Sequence edits to a minibinder against a Sel1 repeat family protein

The starting design is a 65-residue minibinder that rests against a mostly helical surface of its target, a Sel1 repeat family protein from Eubacteriales. All structures and effects of edits are inferred by computation, not measured.

Target sequence: MESYYRLQYEILRLIDDGKISEAQQYLWKKVHQQDTDALAIIGFLYFYGVGLKKDEQKGKKILQEAVQKGNVVAADFIKNIE

Starting design: MKKLSKKELKEIFKEFKKRGITNPRNYYLAFVTLYLTGRASLEDLEEVVDDETEKEVLEKFKKEI

The two are predicted to dock like this:
């Protein structure tokens, strides 16, 4: 299974448990470690308002950042919505 | 990017259920990130969902895209 979906699964489990601050801290820690899947997930959380206040423009900007860093999932998403 | 097989898709949703993920919003995001990245067709998603929560969320997703 693609590493993106494993990480996404772990984050969504935390959010489902009501541990939203923990999910955010875990993701940003991963981003500081250069994990582009984590950056893409943050973008999706903003874009669709999952665990965060919905902000499509911020979500898209973060997803585009992940694309610049070589994230394939973010790239495929951006390609399909343009 | 490579489309996922039905087996791979079933494994993803089986893990959601195994871990007790029940929030419809989590299923919605899974559908979004599979469909809009080209990793699953709507037909594939219809074939792998098998409970009422998943089906209801998929129907809502289909209306919004």
């Amino acid at each position: 299974m693609e590493s993106y979906y494993r990480l996404q699964y772990e984050i969504l489990r935390l959010i489902d448990d009501g541990k939203i601050s923990e999910a955010q801290q875990y993701l940003w820690k991963k981003v500081h470690q250069q994990d582009t899947d984590a950056l893409a997930i943050i973008g999706f959380l903003y874009f669709y308002g999952v665990g965060l206040k919905k902000d499509e423009q911020k979500g898209k900007k973060i997803l585009q950042e992940a694309v610049q860093k070589g994230n394939v999932v973010a790239a495929d998403f951006i390609k399909n919505i343009e | 990017m490579k489309k996922l097989s039905k087996k791979e898709l079933k494994e993803i949703f089986k893990e959601f259920k195994k871990r007790g993920i029940t929030n419809p919003r989590n299923y919605y995001l899974a559908f979004v990130t599979l469909y809009l990245t080209g990793r699953a067709s709507l037909e594939d998603l219809e074939e792998v969902v098998d409970d009422e929560t998943e089906k209801e969320v998929l129907e809502k997703f289909k209306k919004e895209i």

On the binder's first helix, Glu15, Phe16 and Arg19 gather around target Tyr9, and the following loop makes backbone hydrogen bonds to target Asp16. The second helix lays Leu29, Val32, Thr33 and Leu36 along a largely hydrophobic surface formed by target Leu12, Phe44, Tyr48, Val50 and Phe77. Beyond that helix, binder Arg39 forms salt bridges with target Glu2 and Asp76. Each candidate is made by editing the parent, the best binder design so far, and is compared with it.

The first candidate carries L29K, replacing a leucine that touches target Leu12, Tyr48 and Val50. The edit appears detrimental to predicted binding, and the parent stays. No reliable pose emerges, but the likely cost is placing a charge among nonpolar side chains.

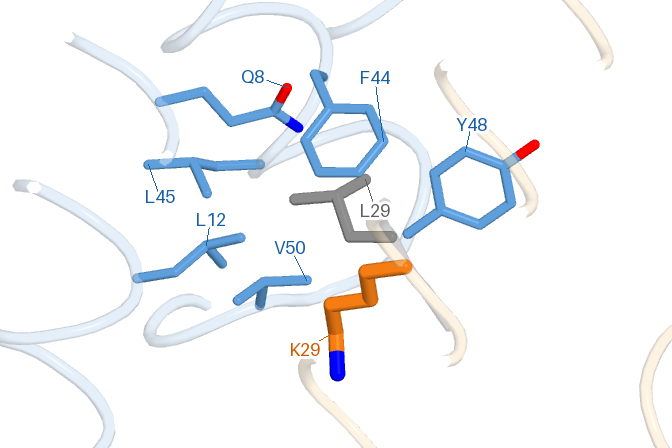
L29K, with the old side chain in gray, the new one in orange and target residues, including Leu12, Tyr48 and Val50, in blue. In every panel, a dashed line is a polar contact in that particular model; the text follows the consensus of the predictions, so the two can differ.

In R19Y+N26S, the original arginine hydrogen-bonds to target Tyr9 and lies against target Arg13, while the asparagine, on the second helix, hydrogen-bonds to the backbone of target Leu12. Our calculations indicate that the pair favors complex formation, and both edits are carried forward. Binder Tyr19 and Ser26 keep the same neighbors without those hydrogen bonds, and binder Leu29 and Val32 now reach target Phe44 and Phe77, respectively. Relief of repulsion between the arginines is a plausible reason, although neither edit is tested alone.

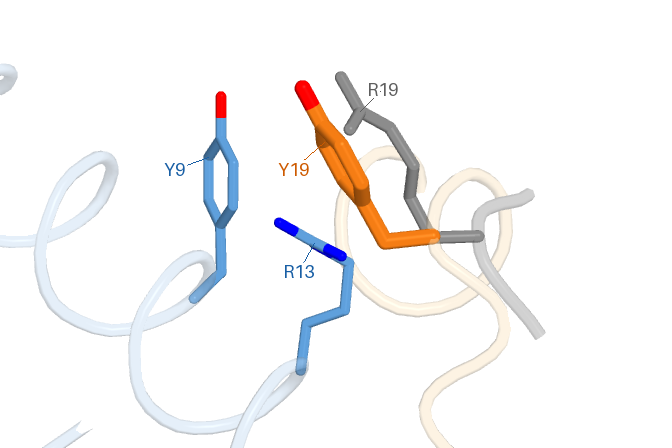
R19Y beside target Tyr9 and Arg13.

R39Y replaces the loop arginine, which in this parent touches target Tyr5 and pairs with target Asp76. The prediction marks it as probably a much worse binder, and it is dropped. The complex cannot be modelled with confidence; loss of the salt bridge may be responsible.

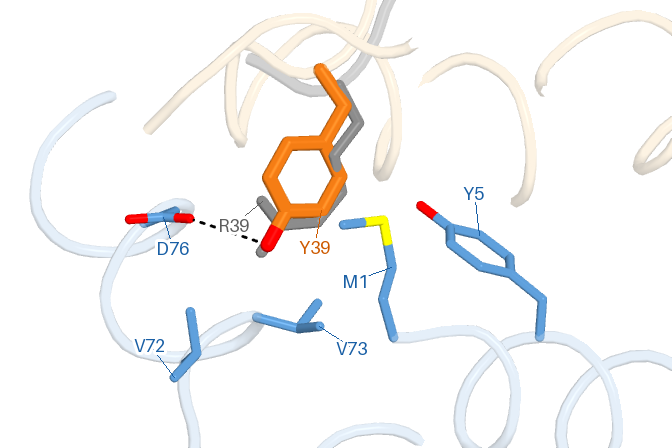
R39Y with target Tyr5, Val73 and Asp76.

L34F puts an aromatic ring on the second helix, where leucine rests against target Tyr5. The edit appears highly detrimental to predicted binding and is not kept. The binder's placement becomes uncertain, perhaps because the rigid ring fits less easily than leucine.

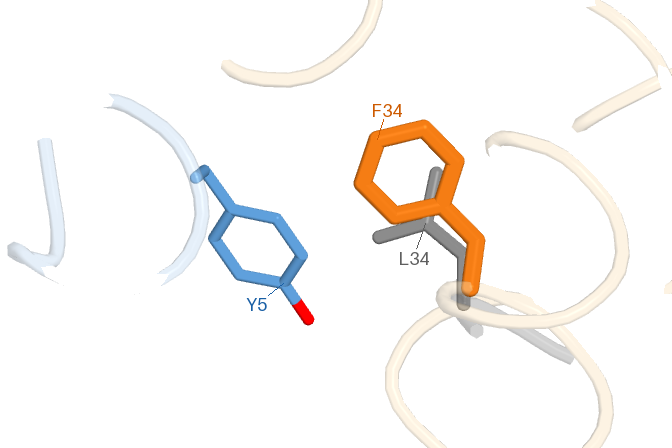
L34F next to target Tyr5.

R39F exchanges the arginine next to target Tyr5 and Asp76 for phenylalanine. Our calculations indicate that this strongly disfavors complex formation, so arginine stays. No dependable pose is found. Aromatic rings with and without a hydroxyl fare alike, suggesting that packing cannot substitute for a positive charge here.

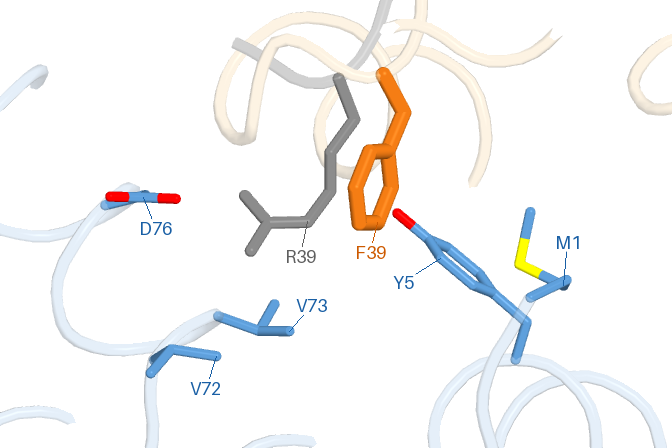
R39F with target Tyr5, Val73 and Asp76.

T33H alters a second-helix threonine that touches target Tyr4 and Phe44, hydrogen-bonds to target Gln8 and makes a backbone hydrogen bond to target Tyr5. The candidate is predicted to be a much worse binder and is set aside. It has no well-defined pose, though histidine may simply be too large for the site.

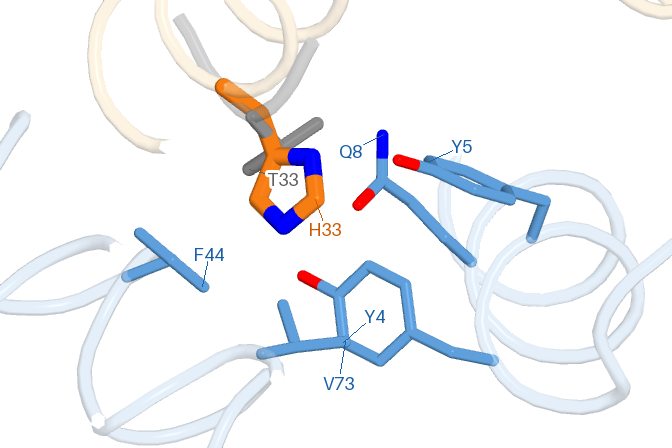
T33H among target Tyr4, Tyr5, Gln8 and Phe44.

V32L lengthens the neighboring binder residue, which contacts target Tyr48 and Phe77. The edit appears detrimental to modelled binding, and valine is retained. Without a trustworthy structure, one can only infer that the extra carbon crowds these aromatic rings.

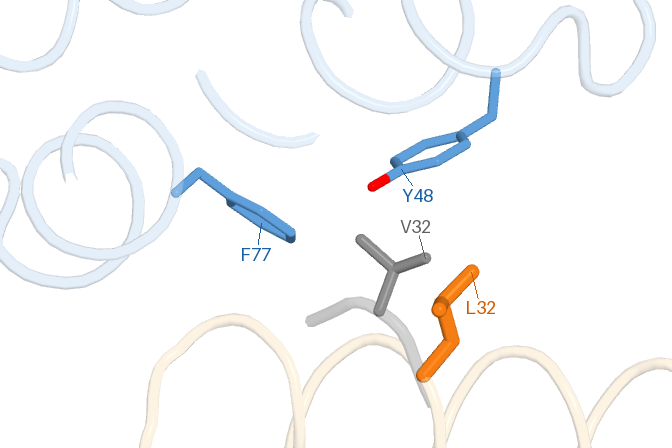
V32L beside target Tyr48 and Phe77.

E15A+T33E trims the glutamate lying against target Tyr9 and replaces the threonine bonded to target Gln8 with an acid. Our calculations indicate that the pair strongly disfavors complex formation, and neither edit is kept. The binder cannot be placed reliably. Burying a carboxylate near target Phe44 could be costly, but the alanine may also contribute.

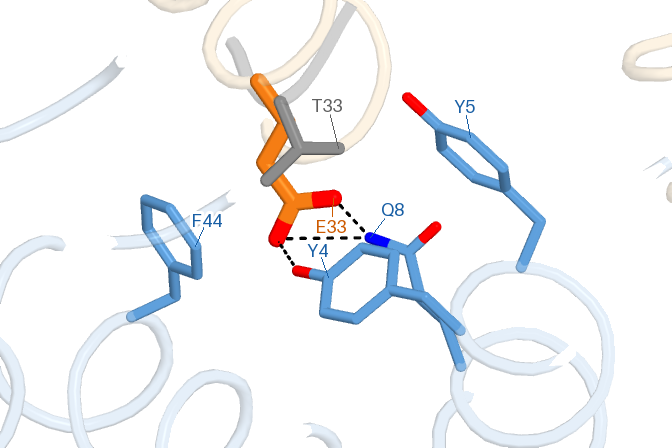
T33E among target Tyr4, Tyr5, Gln8 and Phe44.

L4F+L29E changes a loop leucine with no consistent target contact and the helical leucine that touches target Leu12, Phe44, Tyr48 and Val50. The prediction points to a much worse binder, leaving the parent unchanged. The pose is unresolved and the edits are not separated, but together with L29K the result suggests that this hydrophobic patch tolerates neither charge.

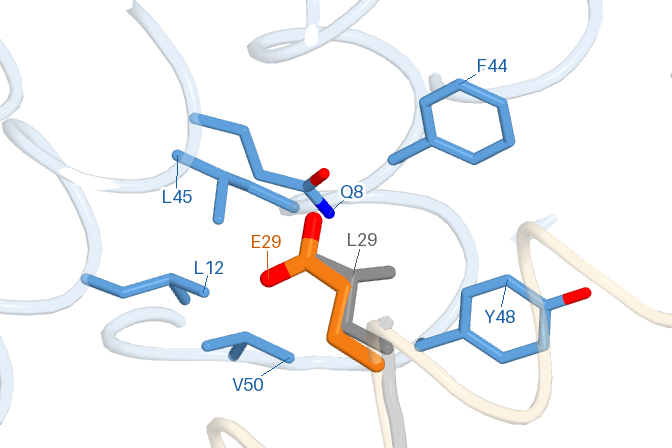
L29E facing target Leu12, Phe44, Tyr48 and Val50.

R25K swaps one basic residue for another early in the second helix, where arginine hydrogen-bonds to the backbone of target Gly49. The edit appears beneficial to predicted binding and joins the parent. Lysine keeps the hydrogen bond and also touches target Val50, so its slimmer chain may fit this target loop better.

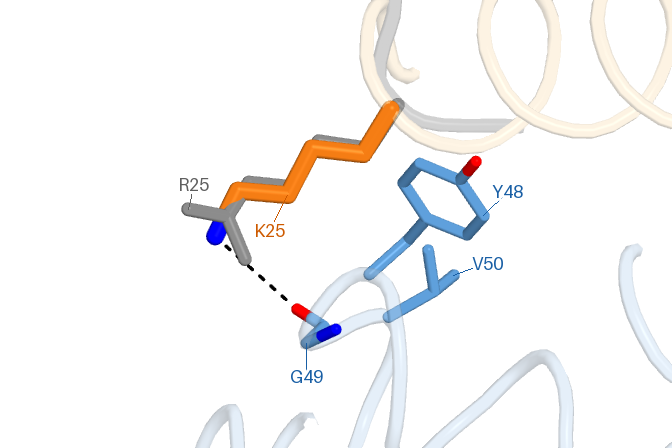
R25K near target Tyr48, Gly49 and Val50.

F16M replaces a first-helix ring in contact with target Tyr9 and Leu12. Our calculations indicate that the edit favors complex formation, and it is carried forward. Methionine touches only target Tyr9, so the contacts do not explain the gain; its flexibility may ease packing.

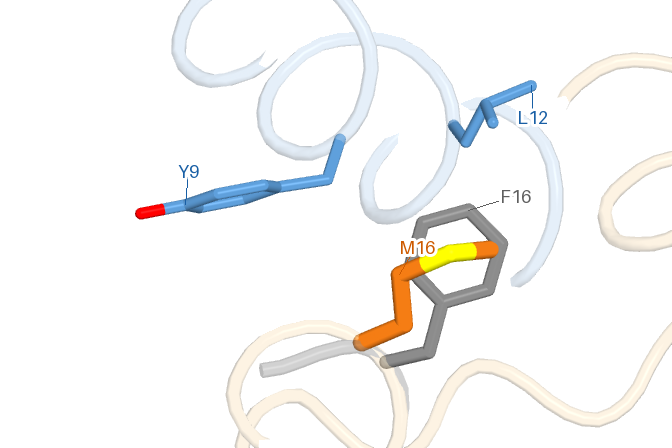
F16M beside target Tyr9 and Leu12.

V32A shortens the valine lying against target Tyr48 and Phe77. The candidate is predicted to be a better binder and becomes the parent. Alanine retains only target Tyr48, while binder Leu29 trades that residue for target Gln8 and Leu45. Binder Lys25 loses its bond to target Gly49, and binder Thr33 leaves target Tyr4. Given the V32L result, a small side chain probably lets the helix settle more comfortably.

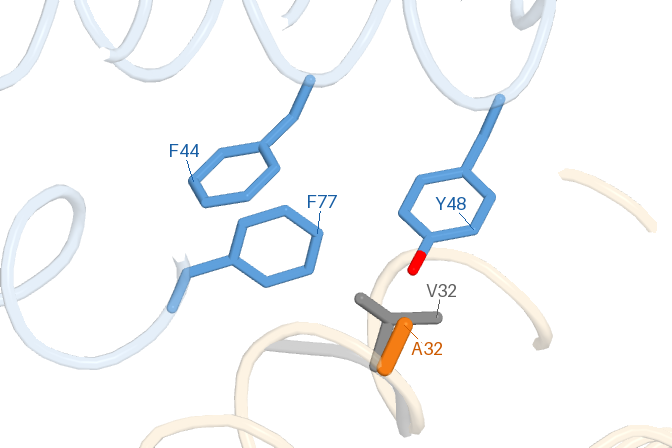
V32A with target Phe44, Tyr48 and Phe77.

T33Y introduces tyrosine where threonine hydrogen-bonds to target Tyr5 and Gln8 and touches target Phe44. The edit appears highly detrimental to predicted binding and is discarded. The tyrosine hydrogen-bonds to target Glu2 and Tyr5 and meets target Tyr4 and Val73, but gives up target Gln8 and Phe44. Binder Leu29 also loses target Gln8, and binder Leu34 and Arg39 lose target Tyr5. The large ring seems to gain its contacts by disrupting the surrounding fit.

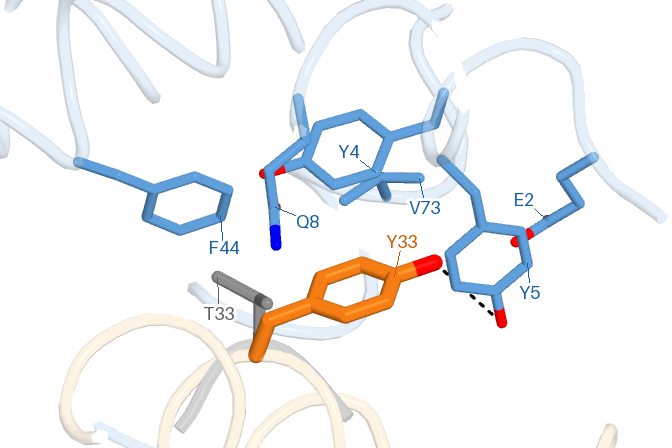
T33Y among target Glu2, Tyr4, Tyr5, Gln8, Phe44 and Val73.

T22K changes a loop residue whose backbone hydrogen-bonds to target Asp16. Our calculations indicate that the edit is about neutral toward complex formation, so the parent stands. The bond persists, as expected of a backbone contact, and a new salt bridge between binder Lys2 and target Asp76 brings no evident benefit.

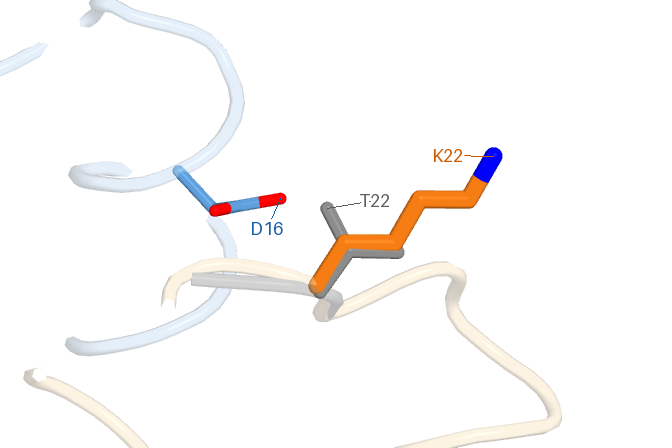
T22K next to target Asp16.

L4Y+L36F replaces two leucines: the first now touches target Tyr5, and the second rests on target Phe77 with a backbone hydrogen bond to target Asn80. The prediction marks this as probably a worse binder, and neither edit is adopted. Both positions keep their contacts. Binder Tyr4 also touches target Met1 and hydrogen-bonds to target Glu2, while binder Phe36 reaches target Ile81. However, binder Ile12 loses target Tyr5 and binder Arg39 loses target Val73. These losses may outweigh the gains, though neither edit can be singled out.

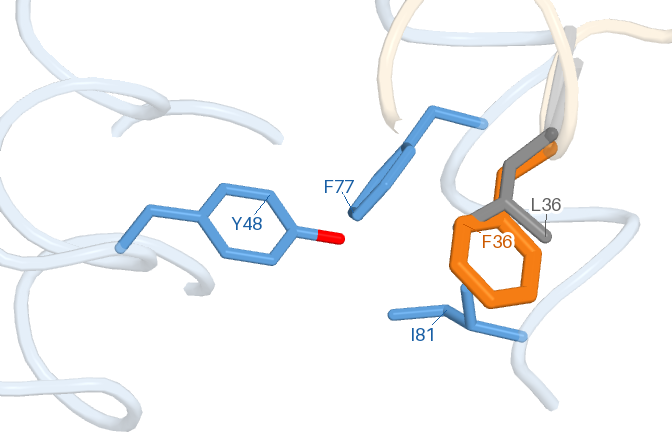
L36F with target Tyr48, Phe77 and Ile81.

E15V+T33R replaces a glutamate now hydrogen-bonded to target Tyr9 and the threonine beside target Tyr5, Gln8 and Phe44. Our calculations indicate that the pair strongly disfavors complex formation, and the parent is retained. No credible pose results. The valine's share is unknown, but every candidate with a larger residue at binder position 33 has fared much worse, which suggests limited room.

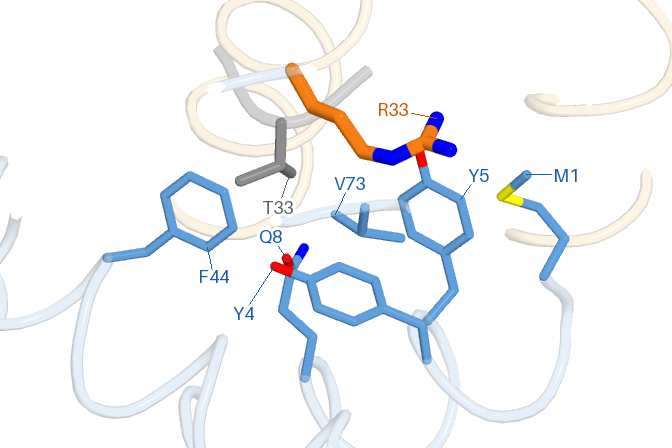
T33R among target Tyr4, Tyr5, Gln8 and Phe44.

I21Y alters the loop isoleucine that contacts target Tyr9, Leu12 and Arg13. The edit appears detrimental to computed binding and is not kept. Tyrosine retains these neighbors and adds a hydrogen bond to the backbone of target Tyr9, so the contacts leave the result unexplained.

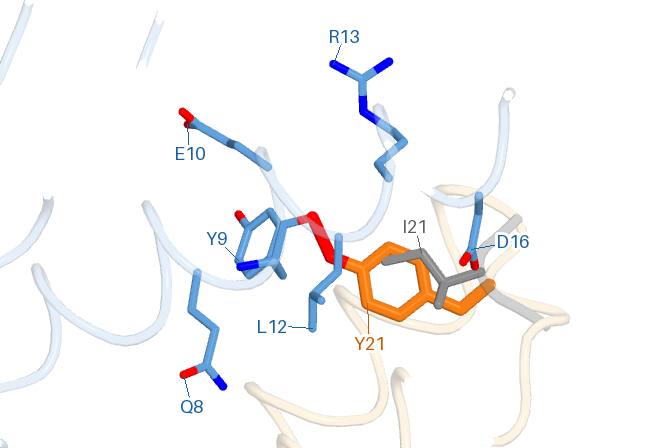
I21Y near target Tyr9, Leu12, Arg13 and Asp16.

L34F is tried on the current parent, where the leucine still touches target Tyr5. The candidate is predicted to be a worse binder, and leucine stays. Phenylalanine keeps that contact and binder Leu29 regains target Tyr48, but binder Arg39 loses target Val73. The penalty is smaller than in the earlier parent, yet both results suggest that the ring disturbs nearby packing.

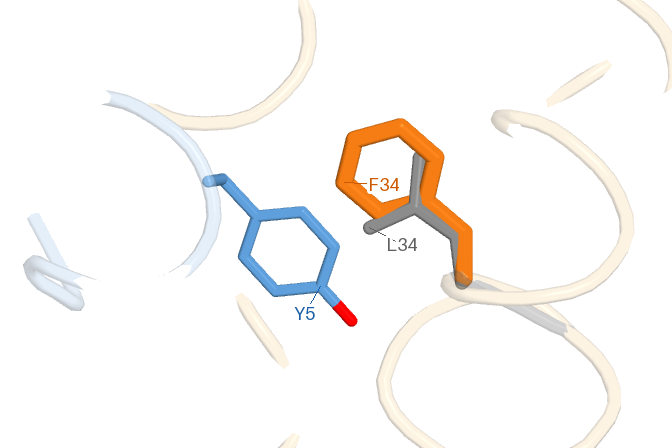
L34F beside target Tyr5.

The best design overall carries F16M+R19Y+R25K+N26S+V32A. It is predicted to bind far better than the starting design, and its interface is modelled with confidence.

Final design: MKKLSKKELKEIFKEMKKYGITNPKSYYLAFATLYLTGRASLEDLEEVVDDETEKEVLEKFKKEI

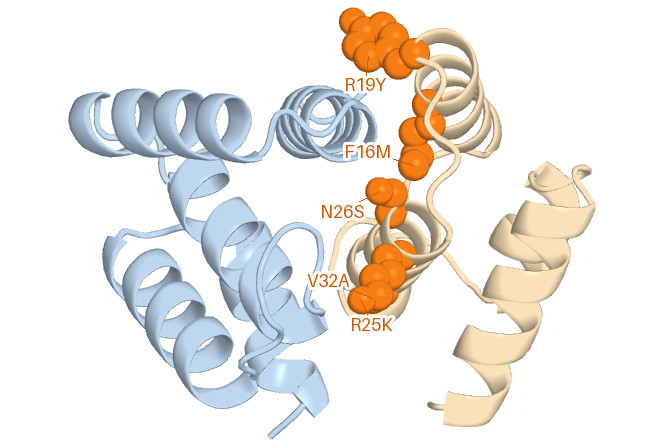
The final complex, with the target in pale blue, the binder in pale orange and side chains that differ from the start as orange spheres.

Against this target, the predictions favor a second helix with compact, closely fitting side chains. Binder position 29 suits leucine, facing target Phe44, Leu45 and Val50. Position 32 prefers a small alanine against target Tyr48, position 33 a threonine that hydrogen-bonds to target Gln8, and position 34 a leucine against target Tyr5. Lysine is preferred to arginine at binder position 25, while position 39 favors an arginine that can pair with target Glu2 and Asp76.

Around target Tyr9, Leu12 and Arg13, the predictions favor binder Met16 and Ile21, along with Tyr19 and Ser26 as a pair. The binder loop holds target Asp16 through its backbone and accepts either threonine or lysine at position 22. The changes to avoid, according to the predictions, are charge at binder position 29, added bulk at positions 32 to 34, and aromatic replacements at positions 21 and 39, even where a larger side chain offers new contacts.